User: The target is a lumazine-binding protein from Salegentibacter.

Target sequence: MKPLILFASLLVFQASFSQVVEDKKAAKQLIEDFYEAFHKQDEKTLKTFAHPKIKMHSVSIDARGSTSLSSETFSNFLDYLVAIPASTKFNEKLHNFEITLNGMIATVSAAYSFYINDQLSHCGVNTFQLIKSRAGNWKIIYFVDTRSKLGCE

Starting minibinder: EEESDENKKEMSEEEQEKLKKEVKKELRKKPLEQAKAILEFLFSKIPPGIGSGGISEEAIENYKELRKLGKGYKLRQTIRVVWEALEEVIKER

Predicted complex (target, then binder):
């Protein structure tokens, strides 16, 4: 391969790799920032991460192993979040992040453990679907989790 | 449905305490397990990803009746008062 062709190919590869790394980092950072705002009960900031058409579901598993699917509006979620009394401590801990890019779409999943007053309440997996806005930043368009009281840490 | 905040007013601290007393009176008529189930239902609305698996229809209906006591006030303030009342009744019993 002529040196000029090899050099041009290398430059294209480096630019593409850098964009993928930045996009994955930004997608993960958005979810980390979402939970920081969640723990502060910061409705104004949380709204900045969500697309106006965001959909939310949850999958719960009862003691008999039956699954149920529920949905909630983002507005209702915010009403309940900001209503948590100051006397109640809550904390969602995330780990094992996995990020997948598909151009303008990103999927972020993470295992979570949810604590109420320092006691483990439930656990599961969070899954987020993101799109890149016209401004070039990520927005959440879909959320679904699983919820179980069994098999937690 | 009837829960649009557009036409609802803010609760004063005095109004919140009055509502809390009324909610606690209603909660004390029920078994302690109902208050615990209602509290679990409220937490099922949080975090992102909300499910109600294992929560009885009765607990959900009892919560809706408690919420009606705050009709006319901002929804999130009524929820806060009901939440505080639940925690206080559970703690005292």
């Amino acid at each position: 391969m002529k040196p000029l062709i090899l050099f041009a190919s290398l430059l294209v590869f480096q630019a593409s790799f850098s964009q993928v790394v930045e996009d994955k980092k930004a997608a993960k950072q958005l979810i980390e920032d979402f939970y920081e705002a969640f723990h502060k009960q910061d409705e104004k900031t949380l709204k900045t991460f969500a697309h106006p058409k965001i959909k939310m579901h949850s999958v719960s598993i009862d003691a008999r192993g039956s699954t149920s699917l529920s949905s909630e509006t983002f507005s209702n979620f915010l009403d309940y979040l900001v209503a948590i009394p100051a006397s109640t401590k809550f904390n969602e801990k995330l780990h094992n992040f996995e990020i997948t890019l598909n151009g303008m779409i990103a999927t972020v999943s993470a295992a979570y453990s949810f604590y109420i007053n320092d006691q483990l309440s439930h656990c599961g997996v969070n899954t987020f679907q993101l799109i890149k806005s016209r401004a070039g930043n990520w927005k959440i368009i879909y959320f679904v989790d699983t919820r179980s009281k069994l098999g937690c840490e | 449905e009837e829960e649009s905040d557009e036409n609802k007013k803010e609760m004063s601290e005095e109004e919140q305490e009055k509502l809390k007393k009324e909610v606690k009176k209603e909660l004390r008529k029920k078994p302690l397990e109902q208050a615990k189930a209602i509290l679990e239902f409220l937490f099922s609305k949080i975090p992102p990803g909300i499910g109600s698996g294992g929560i009885s229809e009765e607990a959900i209906e009892n919560y809706k009746e408690l919420r009606k006591l705050g009709k006319g006030y901002k929804l999130r303030q009524t929820i806060r008062v009901v939440w505080e009342a639940l925690e206080e009744v559970i703690k005292e019993r």

Model: The structures and binding changes described here are predictions, not measurements.

User: What does the binder swap I79F do?

Model: Computed binding goes down. In helix 4, Ile79 rests against the target's Asp79, Tyr80 and Ala83. Phenylalanine loses Asp79, and the binder's Leu42 comes off target Tyr80, suggesting that the ring fits this spot poorly.

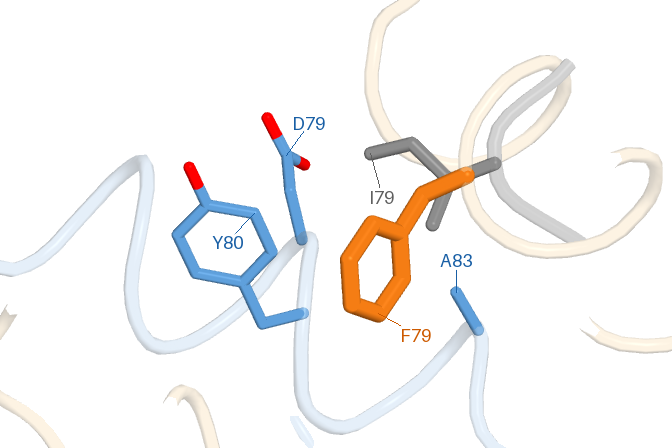
I79F beside target Asp79, Tyr80 and Ala83, with the old side chain gray, the new one orange and the target's residues blue. In every panel, a dashed line is a polar contact in that particular model; the text goes by what most predictions agree on, which may be fewer bonds.

User: And I46M, in helix 2?

Model: Computed binding holds level. Methionine keeps isoleucine's contacts with target Tyr80, Leu81 and Ile84 but misses Phe38. This hydrophobic patch seems to accept either side chain.

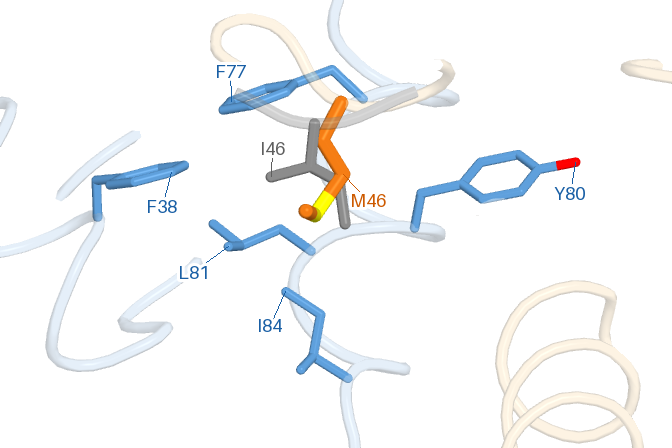
I46M with target Phe38, Phe77, Tyr80, Leu81 and Ile84.

User: What about P48K/R76H/E84R?

Model: The trio underperforms in silico. In the loop after helix 2, Lys48 pairs with target Glu92 but gives up proline's contact with target Phe77. In helix 4, His76 loses salt bridges to target Glu43 and Asp79, while Arg84 stays against target Pro85. No single swap can be blamed.

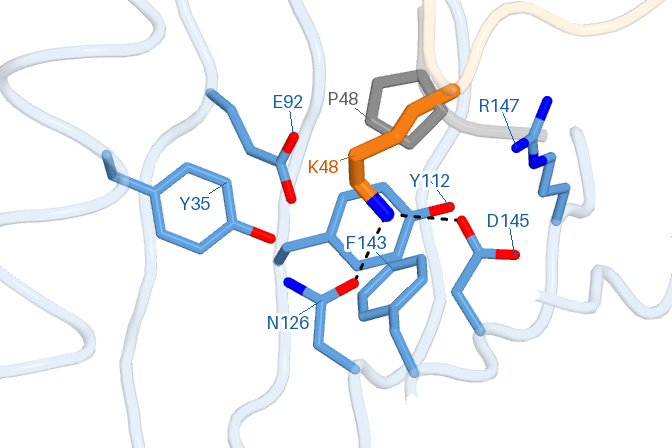
P48K near target Glu92, Phe143 and Arg147, with the old binder laid onto the new pose.

User: How does Y63F in helix 3 fare?

Model: It is neutral in silico. Without the hydroxyl, the hydrogen bond to target Tyr80 disappears and the ring only grazes that residue. The binder's Arg67 loses its bond to it too, so both bonds look dispensable.

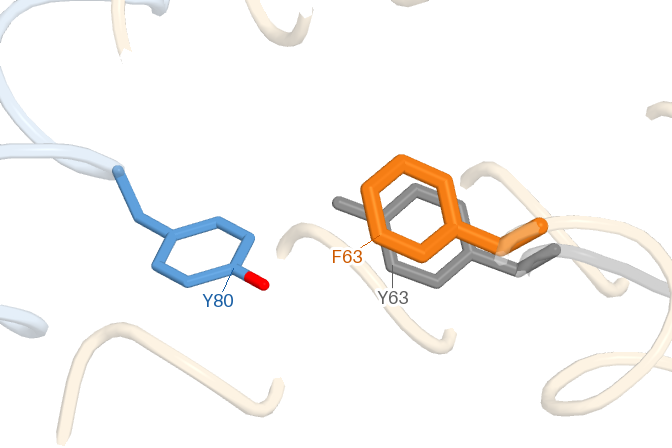
Y63F beside target Tyr80.

User: What happens with E40V/R76M/E84D?

Model: Computed binding falls sharply. Val40 in helix 2 cannot keep the salt bridge to target Lys149, and Met76 loses those to target Glu43 and Asp79. Asp84 adds a hydrogen bond to target Ser87. Losing several charge pairs together may be costly, but the swaps are not separated.

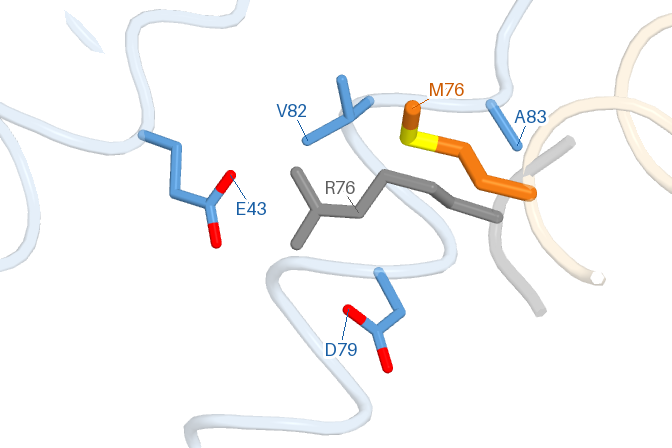
R76M with target Glu43, Asp79, Val82 and Ala83.

User: And S52R, in the loop?

Model: Computed binding is essentially unchanged. Serine only brushes target Ser60; arginine hydrogen-bonds to it through the backbone, and its charge finds no partner.

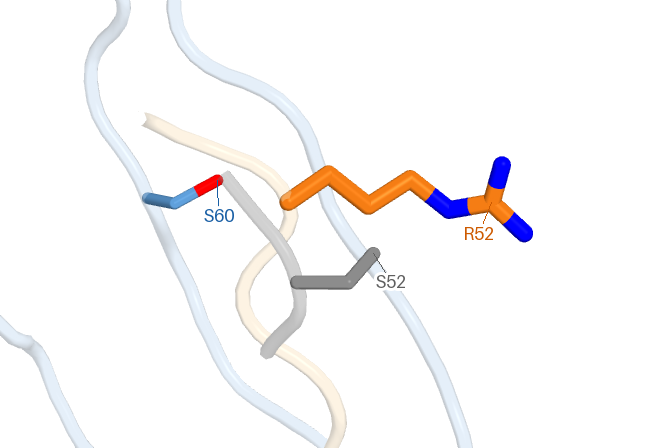
S52R beside target Ser60.

User: What does P48F/G51P/R76K do?

Model: It performs about like the running best in silico. Phe48 reaches into an aromatic pocket including target Phe34, Tyr35 and Phe128. Pro51 trades glycine's backbone bonds to target Ser58 and Arg147 for packing, and Lys76 keeps only the salt bridge to target Glu43. Gains and losses may cancel.

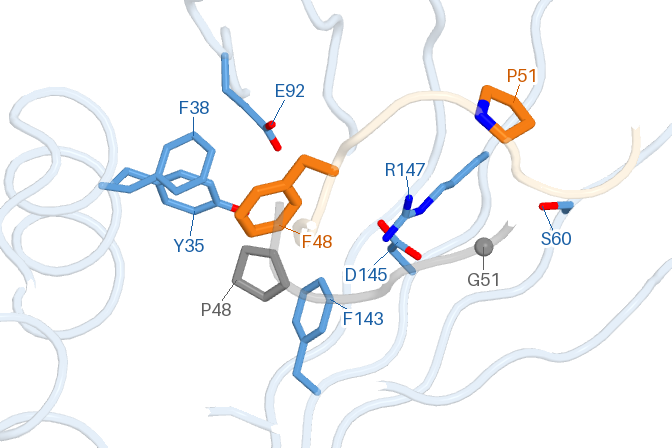
P48F and G51P near target Tyr35, Phe38, Phe143 and Arg147, with the old binder laid onto the new pose.

User: How about R80L in helix 4?

Model: It is computed to be unfavorable. Arg80 hydrogen-bonds to the backbone of target Val82 and Ala83, at a helix end where carbonyls typically welcome donors. Leucine still touches target Ala83 and Pro85 but cannot supply those bonds, which probably explains the drop.

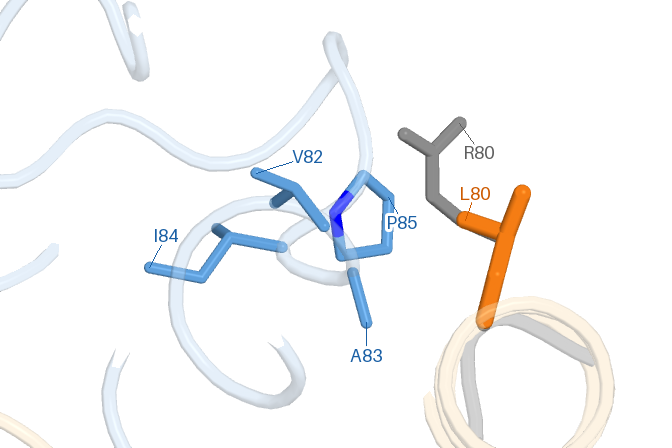
R80L with target Val82, Ala83, Ile84 and Pro85.

User: And P47F/G51H/W83I?

Model: Computed binding goes down. Phe47 in the loop gains target Ile84 and Phe90 but leaves Glu92. His51 loses glycine's backbone bonds, and Ile83 in helix 4 keeps target Pro85 but not Ile84. The binder also shifts position, so the cause is hard to assign.

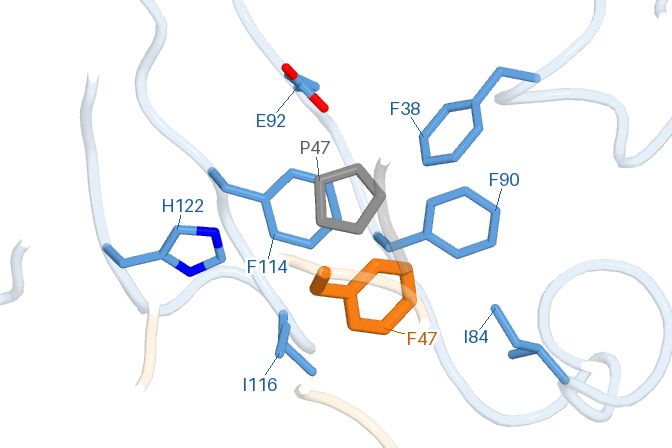
P47F among target Phe38, Ile84, Phe90 and Phe114.

User: What does R67G in helix 3 do?

Model: It makes little difference in silico. Glycine loses arginine's hydrogen bond to target Tyr80, and the binder's Tyr63 lets go as well. As with Y63F, these contacts appear optional.

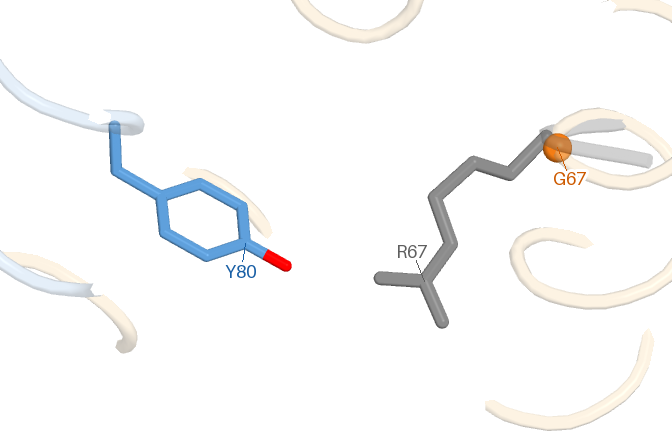
R67G near target Tyr80.

User: What about P48F alone?

Model: It outperforms the starting design in silico and becomes the running best. Proline touches target Phe77 and Phe143; phenylalanine keeps both and adds Phe34, Tyr35, Met56 and Phe128. Filling this hydrophobic pocket more fully is the likely benefit.

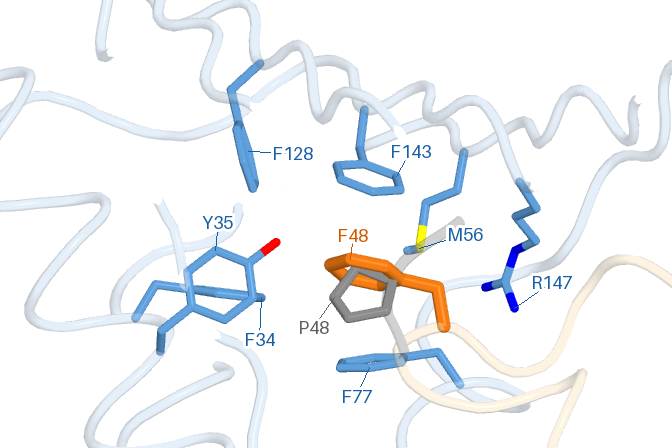
P48F among target Phe34, Tyr35, Met56, Phe77, Phe128 and Phe143.

User: On that design, what does I46W/I50S/R76I do?

Model: It is computed to be strongly unfavorable. Trp46 moves from target Ile84 and Phe114 to Met56, Phe77 and Phe143, the pocket that held the binder's Phe48, and the whole binder shifts. Ser50 in the loop loses packing against target His57, Ser58 and Glu72, and Ile76 forms no salt bridges. Crowding by tryptophan is plausible but not isolated.

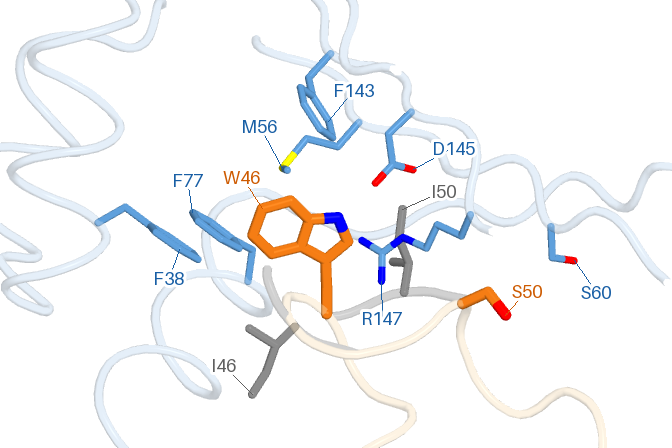
I46W and I50S near target Met56, Ser60, Phe77, Phe143 and Arg147.

User: And R76K by itself?

Model: It underperforms in silico. Lysine keeps the salt bridge to target Glu43 but loses the one to Asp79, and the binder's Leu75 and Arg80 each lose some packing. Retaining the positive charge is evidently not enough, though the cause is uncertain.

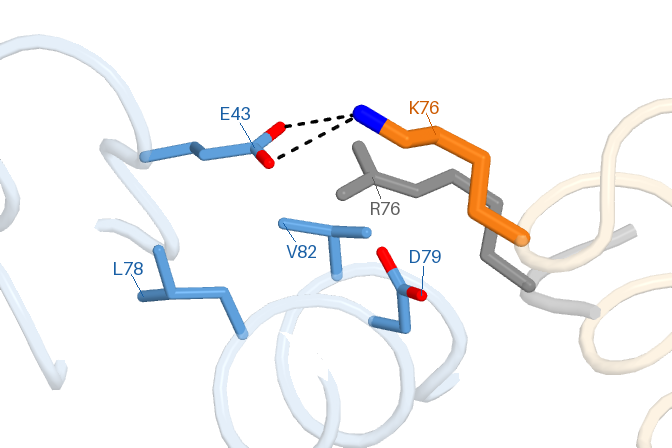
R76K with target Glu43, Asp79 and Val82.

User: How does S56P fare?

Model: Computed binding stays put. Neither serine nor proline makes lasting contact with the target from this loop position.

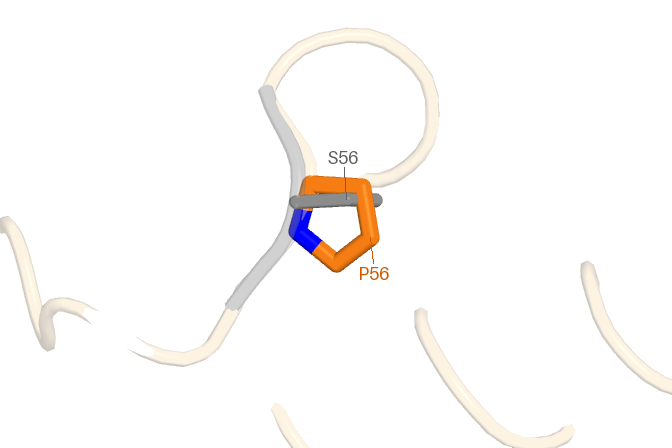
S56P, with no target residue close enough to be drawn.

User: What about D5E, near the binder's N-terminus?

Model: The swap is computed to be neutral. Glutamate, like aspartate, leaves a negative charge close to target Asp79.

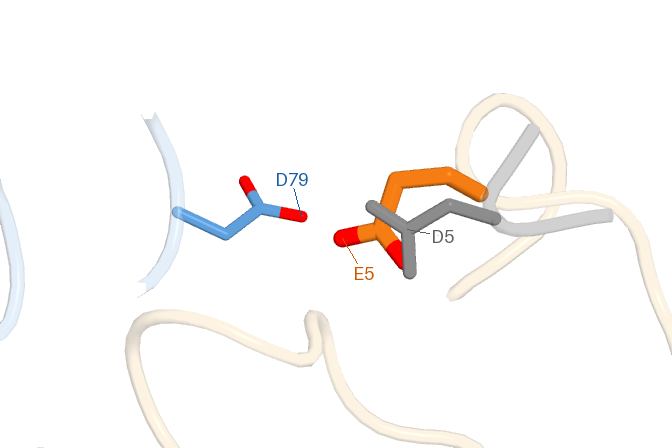
D5E near target Asp79.

User: And D5G?

Model: Computed binding barely moves. Glycine removes the like charge near target Asp79, so any repulsion there is probably minor.

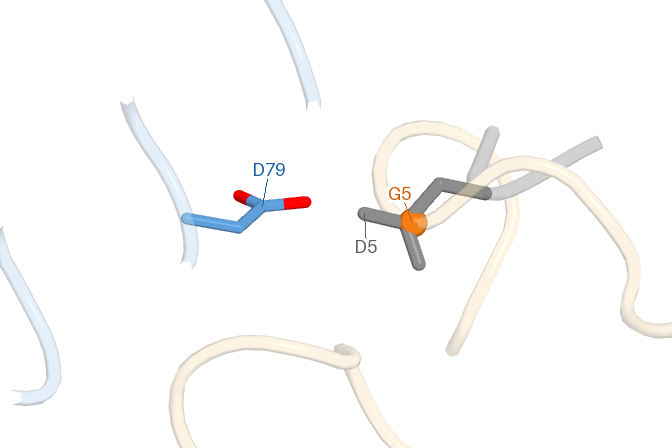
D5G near target Asp79.

User: What does P47Q/F48P/I50G do?

Model: Computed binding goes up, and this becomes the running best. Gln47 replaces proline's packing on target Phe38 and Glu92 with hydrogen bonds to Glu92 and His122. Pro48 gives up target Tyr35 and Phe128 but keeps Phe34, Met56, Phe77 and Phe143. Gly50 sheds isoleucine's packing, and both it and Pro48 make backbone bonds to target Arg147, while the binder's Gly49 bonds to target Ser70. Better polar pairing may outweigh the smaller side chains, but the credit belongs to the set.

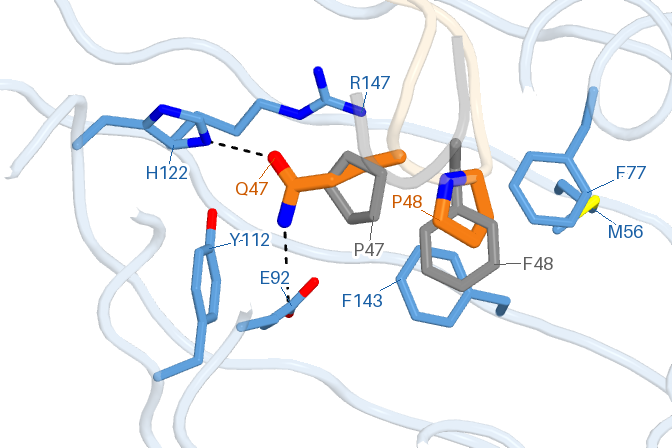
F48P and P47Q with target Met56, Phe77, Glu92, His122, Phe143 and Arg147.

User: And R76H on that design?

Model: Computed binding is about the same, so the running best stays. Histidine loses both salt bridges, to target Glu43 and Asp79, while still lying against Asp79 and Val82. Those bridges are therefore not essential here, and the contacts do not explain why lysine fares worse in its own trial.

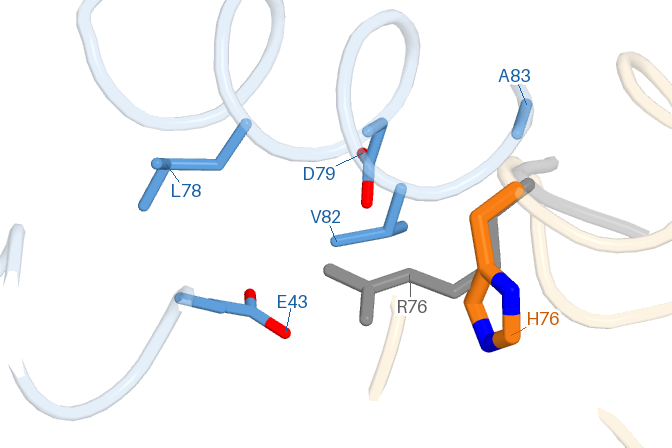
R76H with target Glu43, Asp79 and Val82.

User: Which design is best overall, and what does this target want?

Model: The best is the P47Q/F48P/I50G design: EEESDENKKEMSEEEQEKLKKEVKKELRKKPLEQAKAILEFLFSKIQPGGGSGGISEEAIENYKELRKLGKGYKLRQTIRVVWEALEEVIKER

Because position 48 returns to proline, it differs from the start only by P47Q/I50G. It far outperforms the start in silico, with a confidently predicted interface.

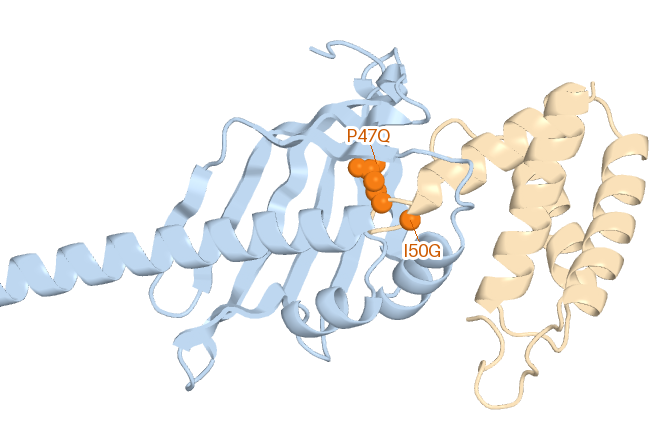
The final complex, with the target pale blue, the binder pale orange and the side chains that differ from the start as orange spheres.

The predictions favor a binder loop that combines hydrophobic packing with hydrogen bonds. Binder position 48 suits a nonpolar ring against target Phe77 and Phe143: phenylalanine in the original loop, or proline alongside Gln47 and Gly50. That combination pairs glutamine with target Glu92 and His122, and the loop backbone with target Arg147 and Ser70. Binder position 46 suits a medium-sized hydrophobic residue, isoleucine or methionine, near target Ile84.

In helix 4, the predictions favor Ile79 against target Tyr80 and Ala83, and Arg80 donating hydrogen bonds to the target's backbone. Position 76 accepts arginine or, in the best design, histidine. Binder positions 5, 52, 56, 63 and 67 tolerate the swaps tried.

The swaps to avoid, by these predictions, are phenylalanine at binder position 79, leucine at 80 and lysine at 76. Tryptophan at 46 and stripping several salt bridges at once also deserve caution, though that evidence comes only from combined swaps.